User: An ArsR family transcriptional regulator from Rhodobacterales presents aromatic rings on a helix beside loops bearing positive charges. How can one nanobody suit both kinds of surface?

The target is: MSYRDFIAEHRRLFIMQLLSEIGGSASEDIVYQGVRQGFRPVKGVTRDVIRADLEWLHARHLLAFDWLEDTLLVVELTERGGYVVSGDIEVEGIKVPDARR

The starting nanobody is: QVQLQESGGGLVQAGGSLRLSCAASGYSFSGASAGWYRQAPGKEREFVAAITGDDVTGYADSVKGRFTISRDNAKNTVYLQMNSLKPEDTAVYYCAALNEDSDDDDYWGQGTQVTVSS

Computed backbone of the complex, before any changes:
Amino acid sequence: MSYRDFIAEHRRLFIMQLLSEIGGSASEDIVYQGVRQGFRPVKGVTRDVIRADLEWLHARHLLAFDWLEDTLLVVELTERGGYVVSGDIEVEGIKVPDARR
Amino acid sequence: QVQLQESGGGLVQAGGSLRLSCAASGYSFSGASAGWYRQAPGKEREFVAAITGDDVTGYADSVKGRFTISRDNAKNTVYLQMNSLKPEDTAVYYCAALNEDSDDDDYWGQGTQVTVSS
Repeated sequence: MSYRDFIAEHRRLFIMQLLSEIGGSASEDIVYQGVRQGFRPVKGVTRDVIRADLEWLHARHLLAFDWLEDTLLVVELTERGGYVVSGDIEVEGIKVPDARR
Repeated sequence: QVQLQESGGGLVQAGGSLRLSCAASGYSFSGASAGWYRQAPGKEREFVAAITGDDVTGYADSVKGRFTISRDNAKNTVYLQMNSLKPEDTAVYYCAALNEDSDDDDYWGQGTQVTVSS
């Protein structure tokens, strides 16, 4: 595992945990701002990086996408995504949460 | 301006332990990623361990379960505890201040030699 793989796995888990804490759904901008506020390292967290993470998670059925007015991305944690956050399932490419200790 | 100084390397028997330290000046490890890399003669530098600003850790498969990275923000120092050392762990160990943005270079220490004899 490389450093960049490690950081990406950690960032993806952080996004899902953030969504879980705020009620399961948020706009892309809210996700981006929340990651910049709480995730370290914050350097290199750009809107493009966050979009790529959201698309990566969506492709694995961990998030649902909803396009408001065809321009605003809203993401929602799926039931399967909830199981990743709780630690009930593991998905390759996502850091295992420590909350199950 | 940024200086990373490794210490704690040396000669140790297989199965033994060492603790490496990396003290930083002109750079703060608080809120930032830090890591350890190693390079054996004739080989490419390889990732060993990293810690994020929020204390999440990651390890290369070859060292997982044997090595532990930690940080002391008050001392602006990152540590690598190396247990159950093997001859294949022999390398120069480098501390790094790691950037996610490829536009900026990482900062590296001068390295400390770890030699594990059988």

Expert: Rings generally favor close nonpolar packing, while charged loops invite polar partners. At the outset, binder Phe47, Ala50, Thr52, Val56 and Leu98 rest against the helix carrying target Tyr3, Phe6 and His10, and binder Glu100 meets target Pro41. Every structure and outcome here is computed, with no binding measurements behind it. Numbering runs sequentially along each chain; changed residues are the binder's, and their contact partners are the target's.

User: Take valine in place of Asp54, alanine in place of Leu98 and tyrosine in place of Asp101. Asp54 grazes target His10 and Arg40, Leu98 rests on Tyr3, and Asp101 has no steady partner. Is this mutant an improvement over the start?

Expert: No, it is a predicted step backward, with no reliable binding pose. Losing two acids near a basic loop could matter, but the three changes cannot be separated.

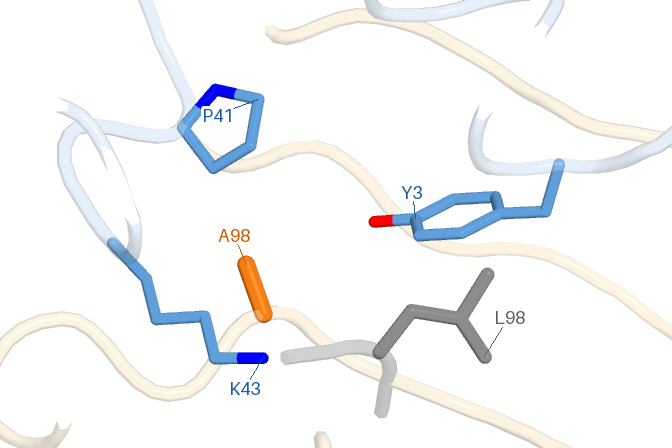
Alanine in place of Leu98 near target Tyr3, Pro41 and Lys43, with the old side chain gray, the new one orange and target residues blue. The close-ups each come from a single predicted structure, whose polar contacts are dashed; only those that persist from model to model count as bonds in the text.

User: Thr52 lies against target Phe6 and His10, and Asn99 brushes Lys43. With serine in place of Thr52 and glycine in place of Asn99, is the binder a weaker or stronger partner?

Expert: Weaker, the prediction suggests, and its placement is uncertain. Serine lacks a methyl group that may fit against the rings, while glycine could loosen CDR3.

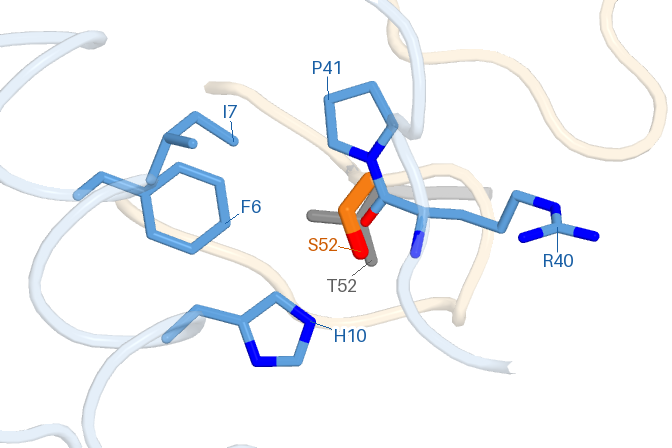
Serine in place of Thr52, overlaid on the earlier pose, near target Phe6 and His10.

User: Ala50 sits against target Tyr3 and Phe6. Is glutamine in place of Ala50, with tyrosine in place of Asp54 beside His10 and Arg40, deleterious?

Expert: Yes, it is computed to be deleterious, leaving no convincing pose. Both side chains grow, so crowding is plausible, especially where alanine already reaches two rings.

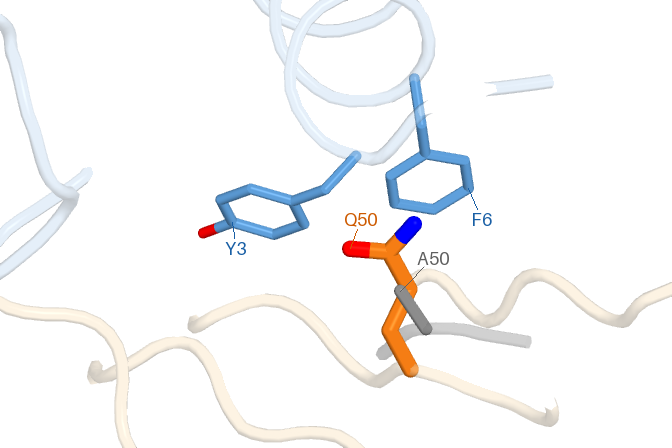
Glutamine in place of Ala50 near target Tyr3 and Phe6.

User: Val56 contacts target Phe6, His10 and Lys95. Tell me whether asparagine in place of Val56 affects binding, alongside proline in place of the lightly touching Asp54 and tyrosine in place of the unpartnered Asp101.

Expert: It seems to: modelled binding weakens, and no clear arrangement emerges. An amide may suit the aromatic surface poorly, though proline could also distort CDR2.

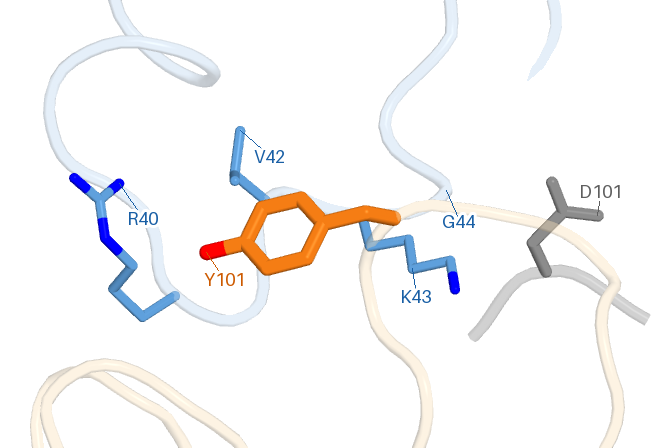
Tyrosine in place of Asp101, overlaid on the earlier pose, near target Arg40 and Lys43.

User: Is it an improvement to put lysine in place of Ala50, aspartate in place of Leu98 and alanine in place of Asn99? The first two rest on target Tyr3, Ala50 also meets Phe6, and Asn99 skims Lys43.

Expert: No, the prediction is a step backward, without a dependable pose. Burying charges against aromatic rings usually costs favorable contact with water, which may apply here.

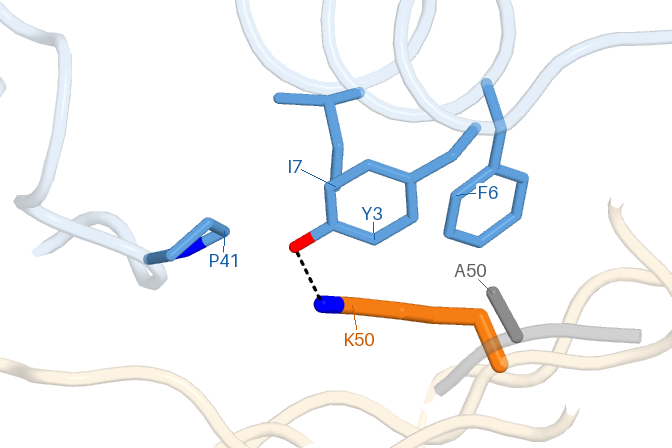
Lysine in place of Ala50 near target Tyr3 and Phe6.

User: Glu100 leans on target Pro41, while Asp54 just reaches His10 and Arg40. Do serine in place of Asp54 and glutamine in place of Glu100 make a weaker or stronger partner?

Expert: A weaker one is predicted, with its position unresolved. Glutamine keeps glutamate's approximate shape, and both changes remove negative charge, so reduced attraction to the basic loop is a reasonable guess.

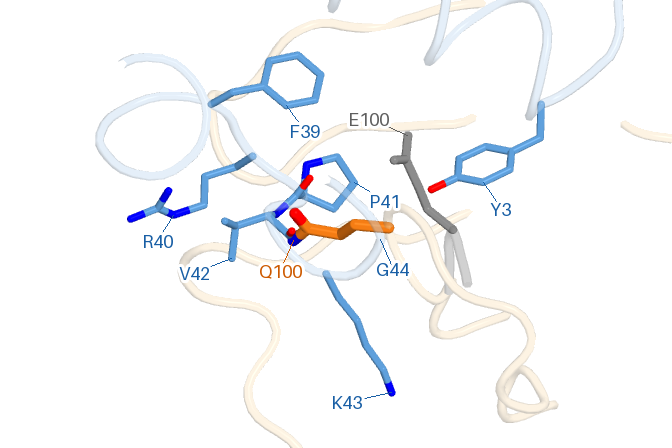
Glutamine in place of Glu100, overlaid on the earlier pose, near target Arg40, Pro41 and Lys43.

User: Consider asparagine in place of Ala32, alanine in place of Ser33 and alanine in place of Val56. Ala32 has no steady contact, Ser33 grazes target Pro41, and Val56 meets Phe6, His10 and Lys95. Is this deleterious?

Expert: No, it is predicted to be advantageous, and this mutant becomes the current lead. Asn32 brushes Arg40, Ala33 brushes Arg40 and Pro41, and Ala56 rests on His10, although Glu100 loses its packing against Pro41. A smaller residue at 56 may let CDR1 approach the target loop, but no single change can claim the gain.

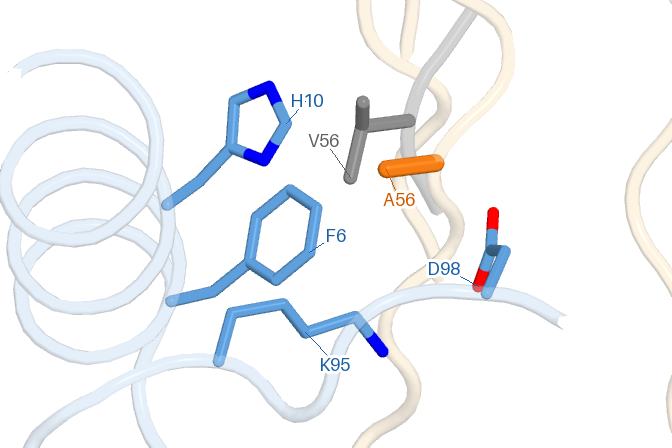
Alanine in place of Val56 near target Phe6, His10 and Lys95.

User: Tell me whether serine in place of Asn32, valine in place of Ala56 and glutamine in place of Leu98 affect binding. The old residues touch target Arg40 lightly, His10 and Tyr3, respectively.

Expert: They seem to: predicted binding weakens sharply against the current lead, with no trustworthy pose. Undoing part of the previous gain may contribute, as may placing an amide beside Tyr3.

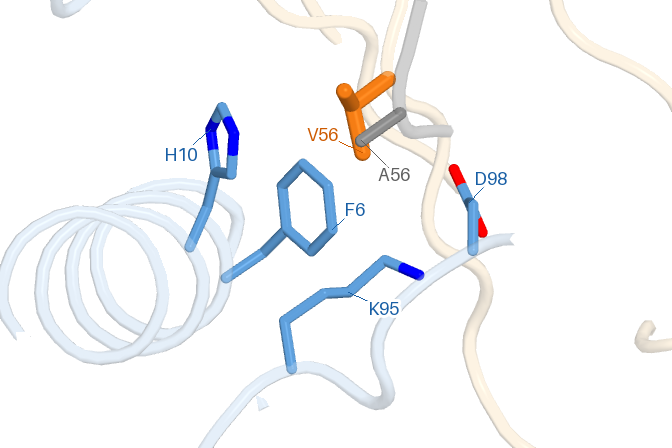
Valine in place of Ala56 near target Phe6, His10 and Lys95.

User: Asn32 skims target Arg40, and Asp103 hydrogen-bonds to the backbone of Gly44. Do tryptophan in place of Asn32 and leucine in place of Asp103 improve on the current lead?

Expert: No, they are a computed step backward, and the pose is uncertain. Leucine's side chain cannot make that hydrogen bond, and tryptophan may be too bulky.

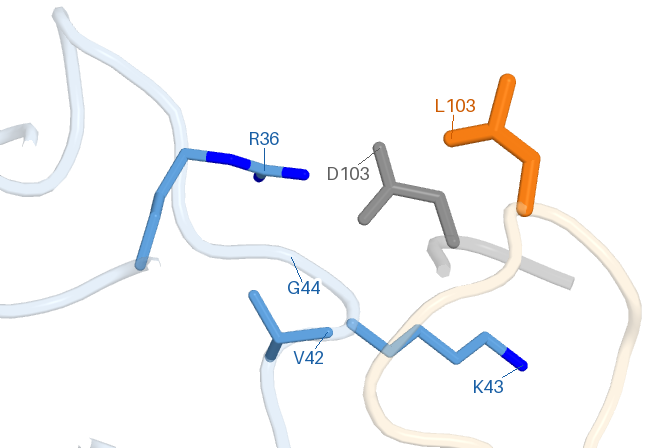
Leucine in place of Asp103, overlaid on the earlier pose, near target Lys43 and Gly44.

User: Gly31 lightly touches target Arg40, and Gly58 lightly touches Met1 and Phe6. Is the mutant with arginine in place of Gly31 and asparagine in place of Gly58 weaker or stronger?

Expert: Much weaker, according to the prediction, with no settled pose. Arginine could repel Arg40, and there may be little room for a side chain at 58.

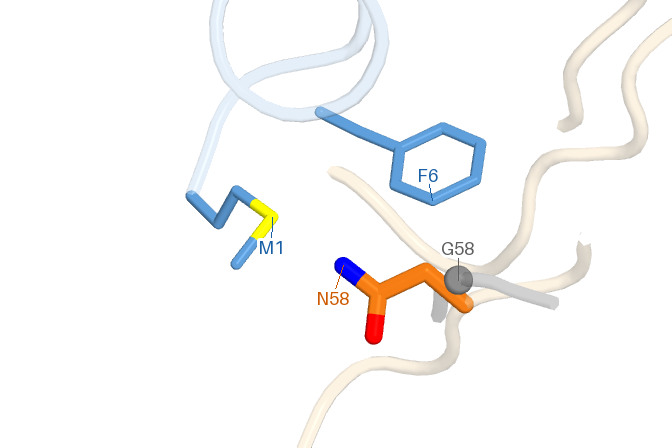
Asparagine in place of Gly58 near target Met1 and Phe6.

User: Asp106 forms a salt bridge with target Lys43. Is glycine in place of Asp106 deleterious when combined with phenylalanine in place of Gly58, beside Met1 and Phe6?

Expert: Yes, deleterious in the model, which finds no reliable arrangement. Glycine gives up the charge pair, and phenylalanine may crowd the helix instead of stacking on it.

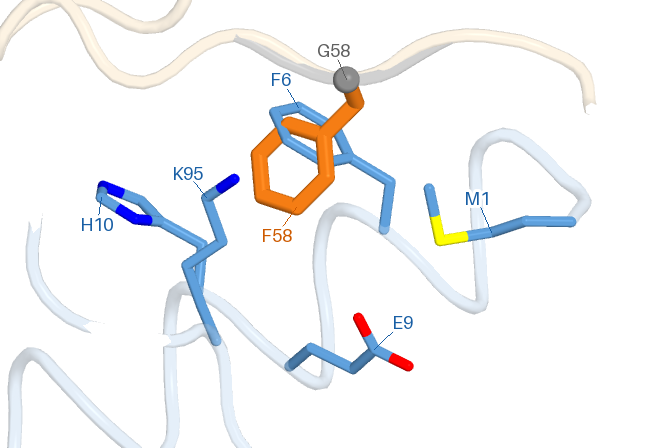
Phenylalanine in place of Gly58, overlaid on the earlier pose, near target Met1 and Phe6.

User: At those same contacts, tell me whether asparagine in place of Gly58 and glutamate in place of Asp106 affect binding.

Expert: They seem to: computed binding weakens greatly, and placement is unclear. Keeping the charge at 106 is not enough here. Glutamate's extra length may matter, but both mutants containing Asn58 fare very poorly, casting suspicion on that change.

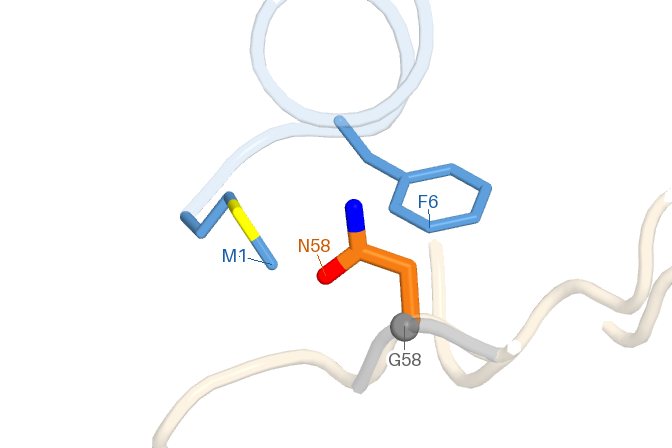
Asparagine in place of Gly58, overlaid on the earlier pose, near target Met1 and Phe6.

User: Are valine in place of Leu98, phenylalanine in place of Asp105 and asparagine in place of Asp106 an improvement? Leu98 meets target Tyr3, Asp105 grazes Lys43, and Asp106 pairs with that lysine.

Expert: No, a step backward is predicted, lacking a credible pose. Removing two acids beside Lys43, including its salt-bridge partner, is a likely cause.

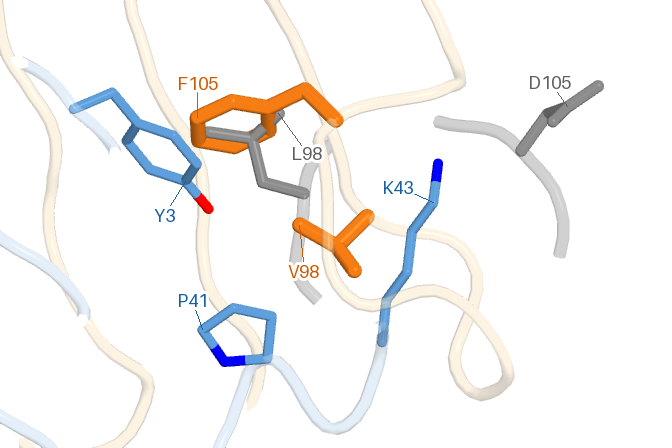
Valine in place of Leu98 and phenylalanine in place of Asp105, overlaid on the earlier pose, near target Tyr3, Pro41 and Lys43.

User: Leu98 still rests on target Tyr3, and Ser102 brushes Val42 and Lys43. Do proline in place of Leu98 and tyrosine in place of Ser102 give a weaker or stronger partner?

Expert: A far stronger one, by prediction, and it becomes the current lead. Pro98 lies against Pro41, while Tyr102 only skims Lys43. Elsewhere, binder Asp54 gains packing against His10, Ala56 meets Phe6, and Tyr59 forms a backbone-to-backbone hydrogen bond with Met1. These scattered gains suggest that the whole binder settles differently, perhaps because position 98 is more compact.

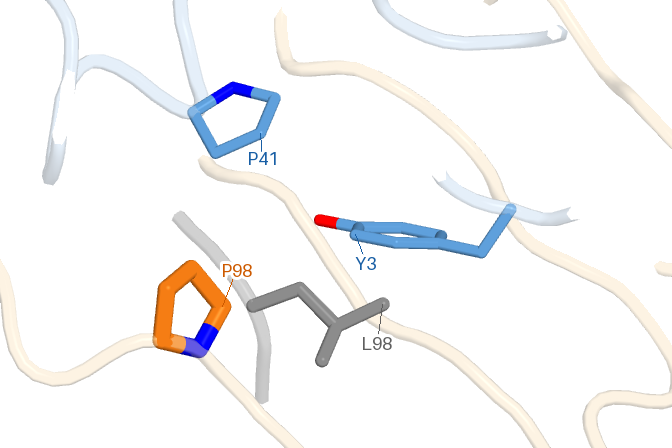
Proline in place of Leu98 near target Tyr3 and Pro41.

User: Is alanine in place of Pro98, with aspartate in place of Tyr102, deleterious? The proline packs against target Pro41, and the tyrosine grazes Lys43.

Expert: No, the pair is modelled as advantageous and carries forward as the current lead. Ala98 lightly touches Pro41, Asp102 brushes Lys43 and Gly44, and binder Asp101 gains a backbone hydrogen bond to Lys43. Another acid plausibly suits this basic loop. Evidently neither the proline nor the tyrosine is indispensable.

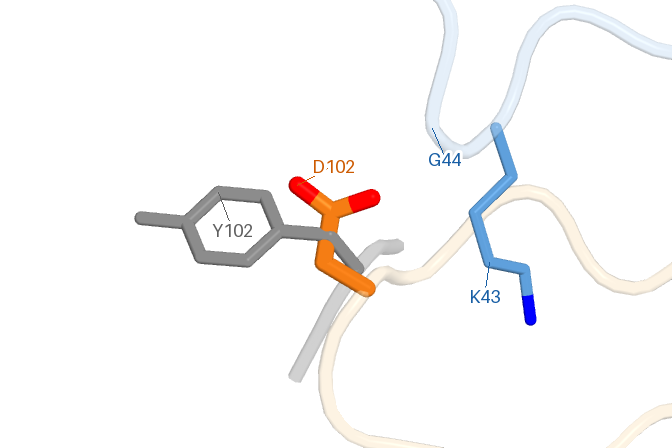
Aspartate in place of Tyr102 near target Lys43 and Gly44.

User: Asp54 now packs against and hydrogen-bonds to target His10, and Asp101 has its backbone bond to Lys43. Tell me whether valine in place of Asp54 and tyrosine in place of Asp101 affect binding.

Expert: They seem to: predicted binding drops steeply, with no dependable pose. Valine's side chain cannot hydrogen-bond to His10, and two negative charges disappear. This pair also accompanied Ala98 in the first mutant, so it may explain that setback better than the alanine does.

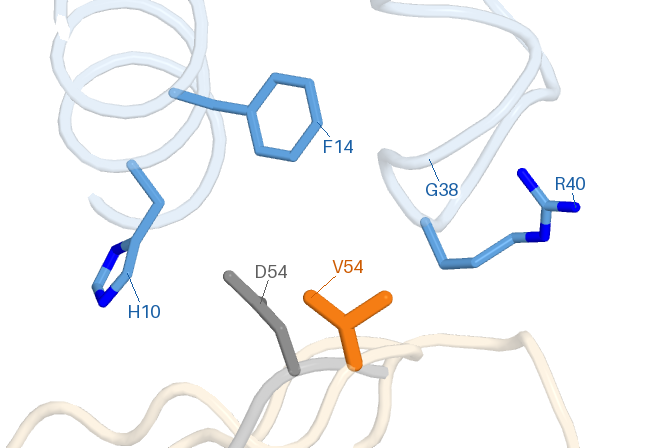
Valine in place of Asp54 near target His10, Phe14 and Arg40.

User: Gly53 bonds backbone to backbone with target Arg40, Gly58 grazes Phe6, and Asp101 bonds to Lys43. Do glutamate in place of Gly53, phenylalanine in place of Gly58 and tyrosine in place of Asp101 improve matters?

Expert: No, they are a large predicted step backward, with the pose unresolved. Glycine may permit the close approach to Arg40, though the other two changes also recur in weaker mutants.

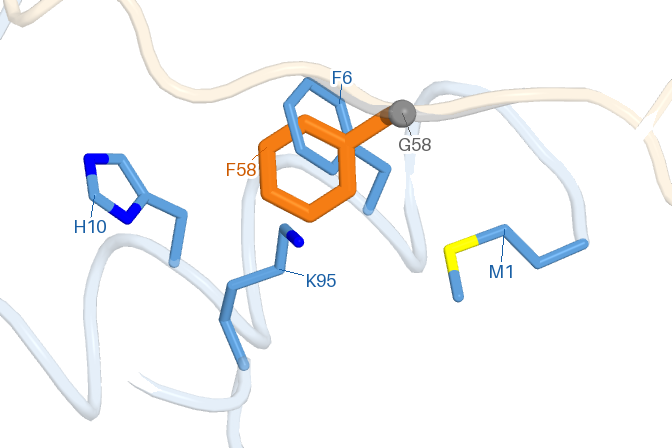
Phenylalanine in place of Gly58, overlaid on the earlier pose, near target Phe6 and His10.

User: Ala33 rests on target Pro41, Asp54 bonds to His10, and Asp101 to Lys43. With serine in place of Ala33, asparagine in place of Asp54 and tyrosine in place of Asp101, is the binder weaker or stronger?

Expert: Much weaker, the computation suggests, with no convincing placement. Asparagine can still hydrogen-bond, so charge may matter at 54, but a hydroxyl beside Pro41 or the tyrosine could equally be responsible.

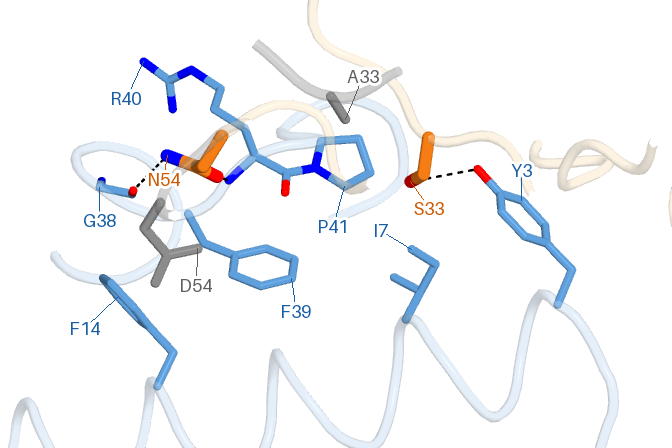
Asparagine in place of Asp54 and serine in place of Ala33 near target Phe14, Arg40 and Pro41.

User: Which design is best overall, and what does this target want?

Expert: The best carries Asn32, Ala33, Ala56, Ala98 and Asp102. It is predicted to bind far better than the start, with a confidently modelled interface.

Its sequence is: QVQLQESGGGLVQAGGSLRLSCAASGYSFSGNAAGWYRQAPGKEREFVAAITGDDATGYADSVKGRFTISRDNAKNTVYLQMNSLKPEDTAVYYCAAANEDDDDDDYWGQGTQVTVSS

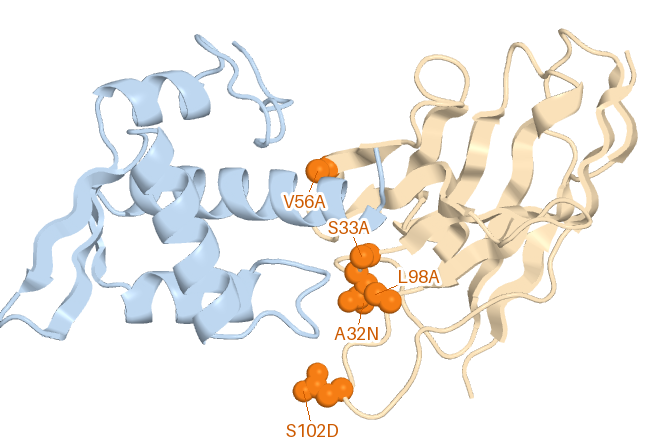
The whole final complex, with the target pale blue, the binder pale orange and side chains that differ from the start as orange spheres.

Against the target's Tyr3, Phe6 and His10, the predictions favor binder Phe47 with compact neighbors: Ala50, Thr52 and Ala56. Asp54 adds a hydrogen bond to His10, while binder Thr57 and Asp61 bond to target Lys95 and Met1. Small residues at 33 and 98 suit Pro41, and Gly53 bonds to the backbone of Arg40.

For the target's basic loop, they favor an acidic CDR3. Glu100 packs along Arg40, Pro41 and Val42 and bonds to the backbone of Val42 and Lys43. Lys43 also receives hydrogen bonds from the backbones of binder Asn99, Asp101 and Asp104, and a salt bridge from Asp106.

They disfavor enlarging Ala50, Gly53 or Gly58, replacing Asp54 or Asp106, and stripping acids from CDR3. Since every mutant combines changes, these preferences remain inferences about individual positions.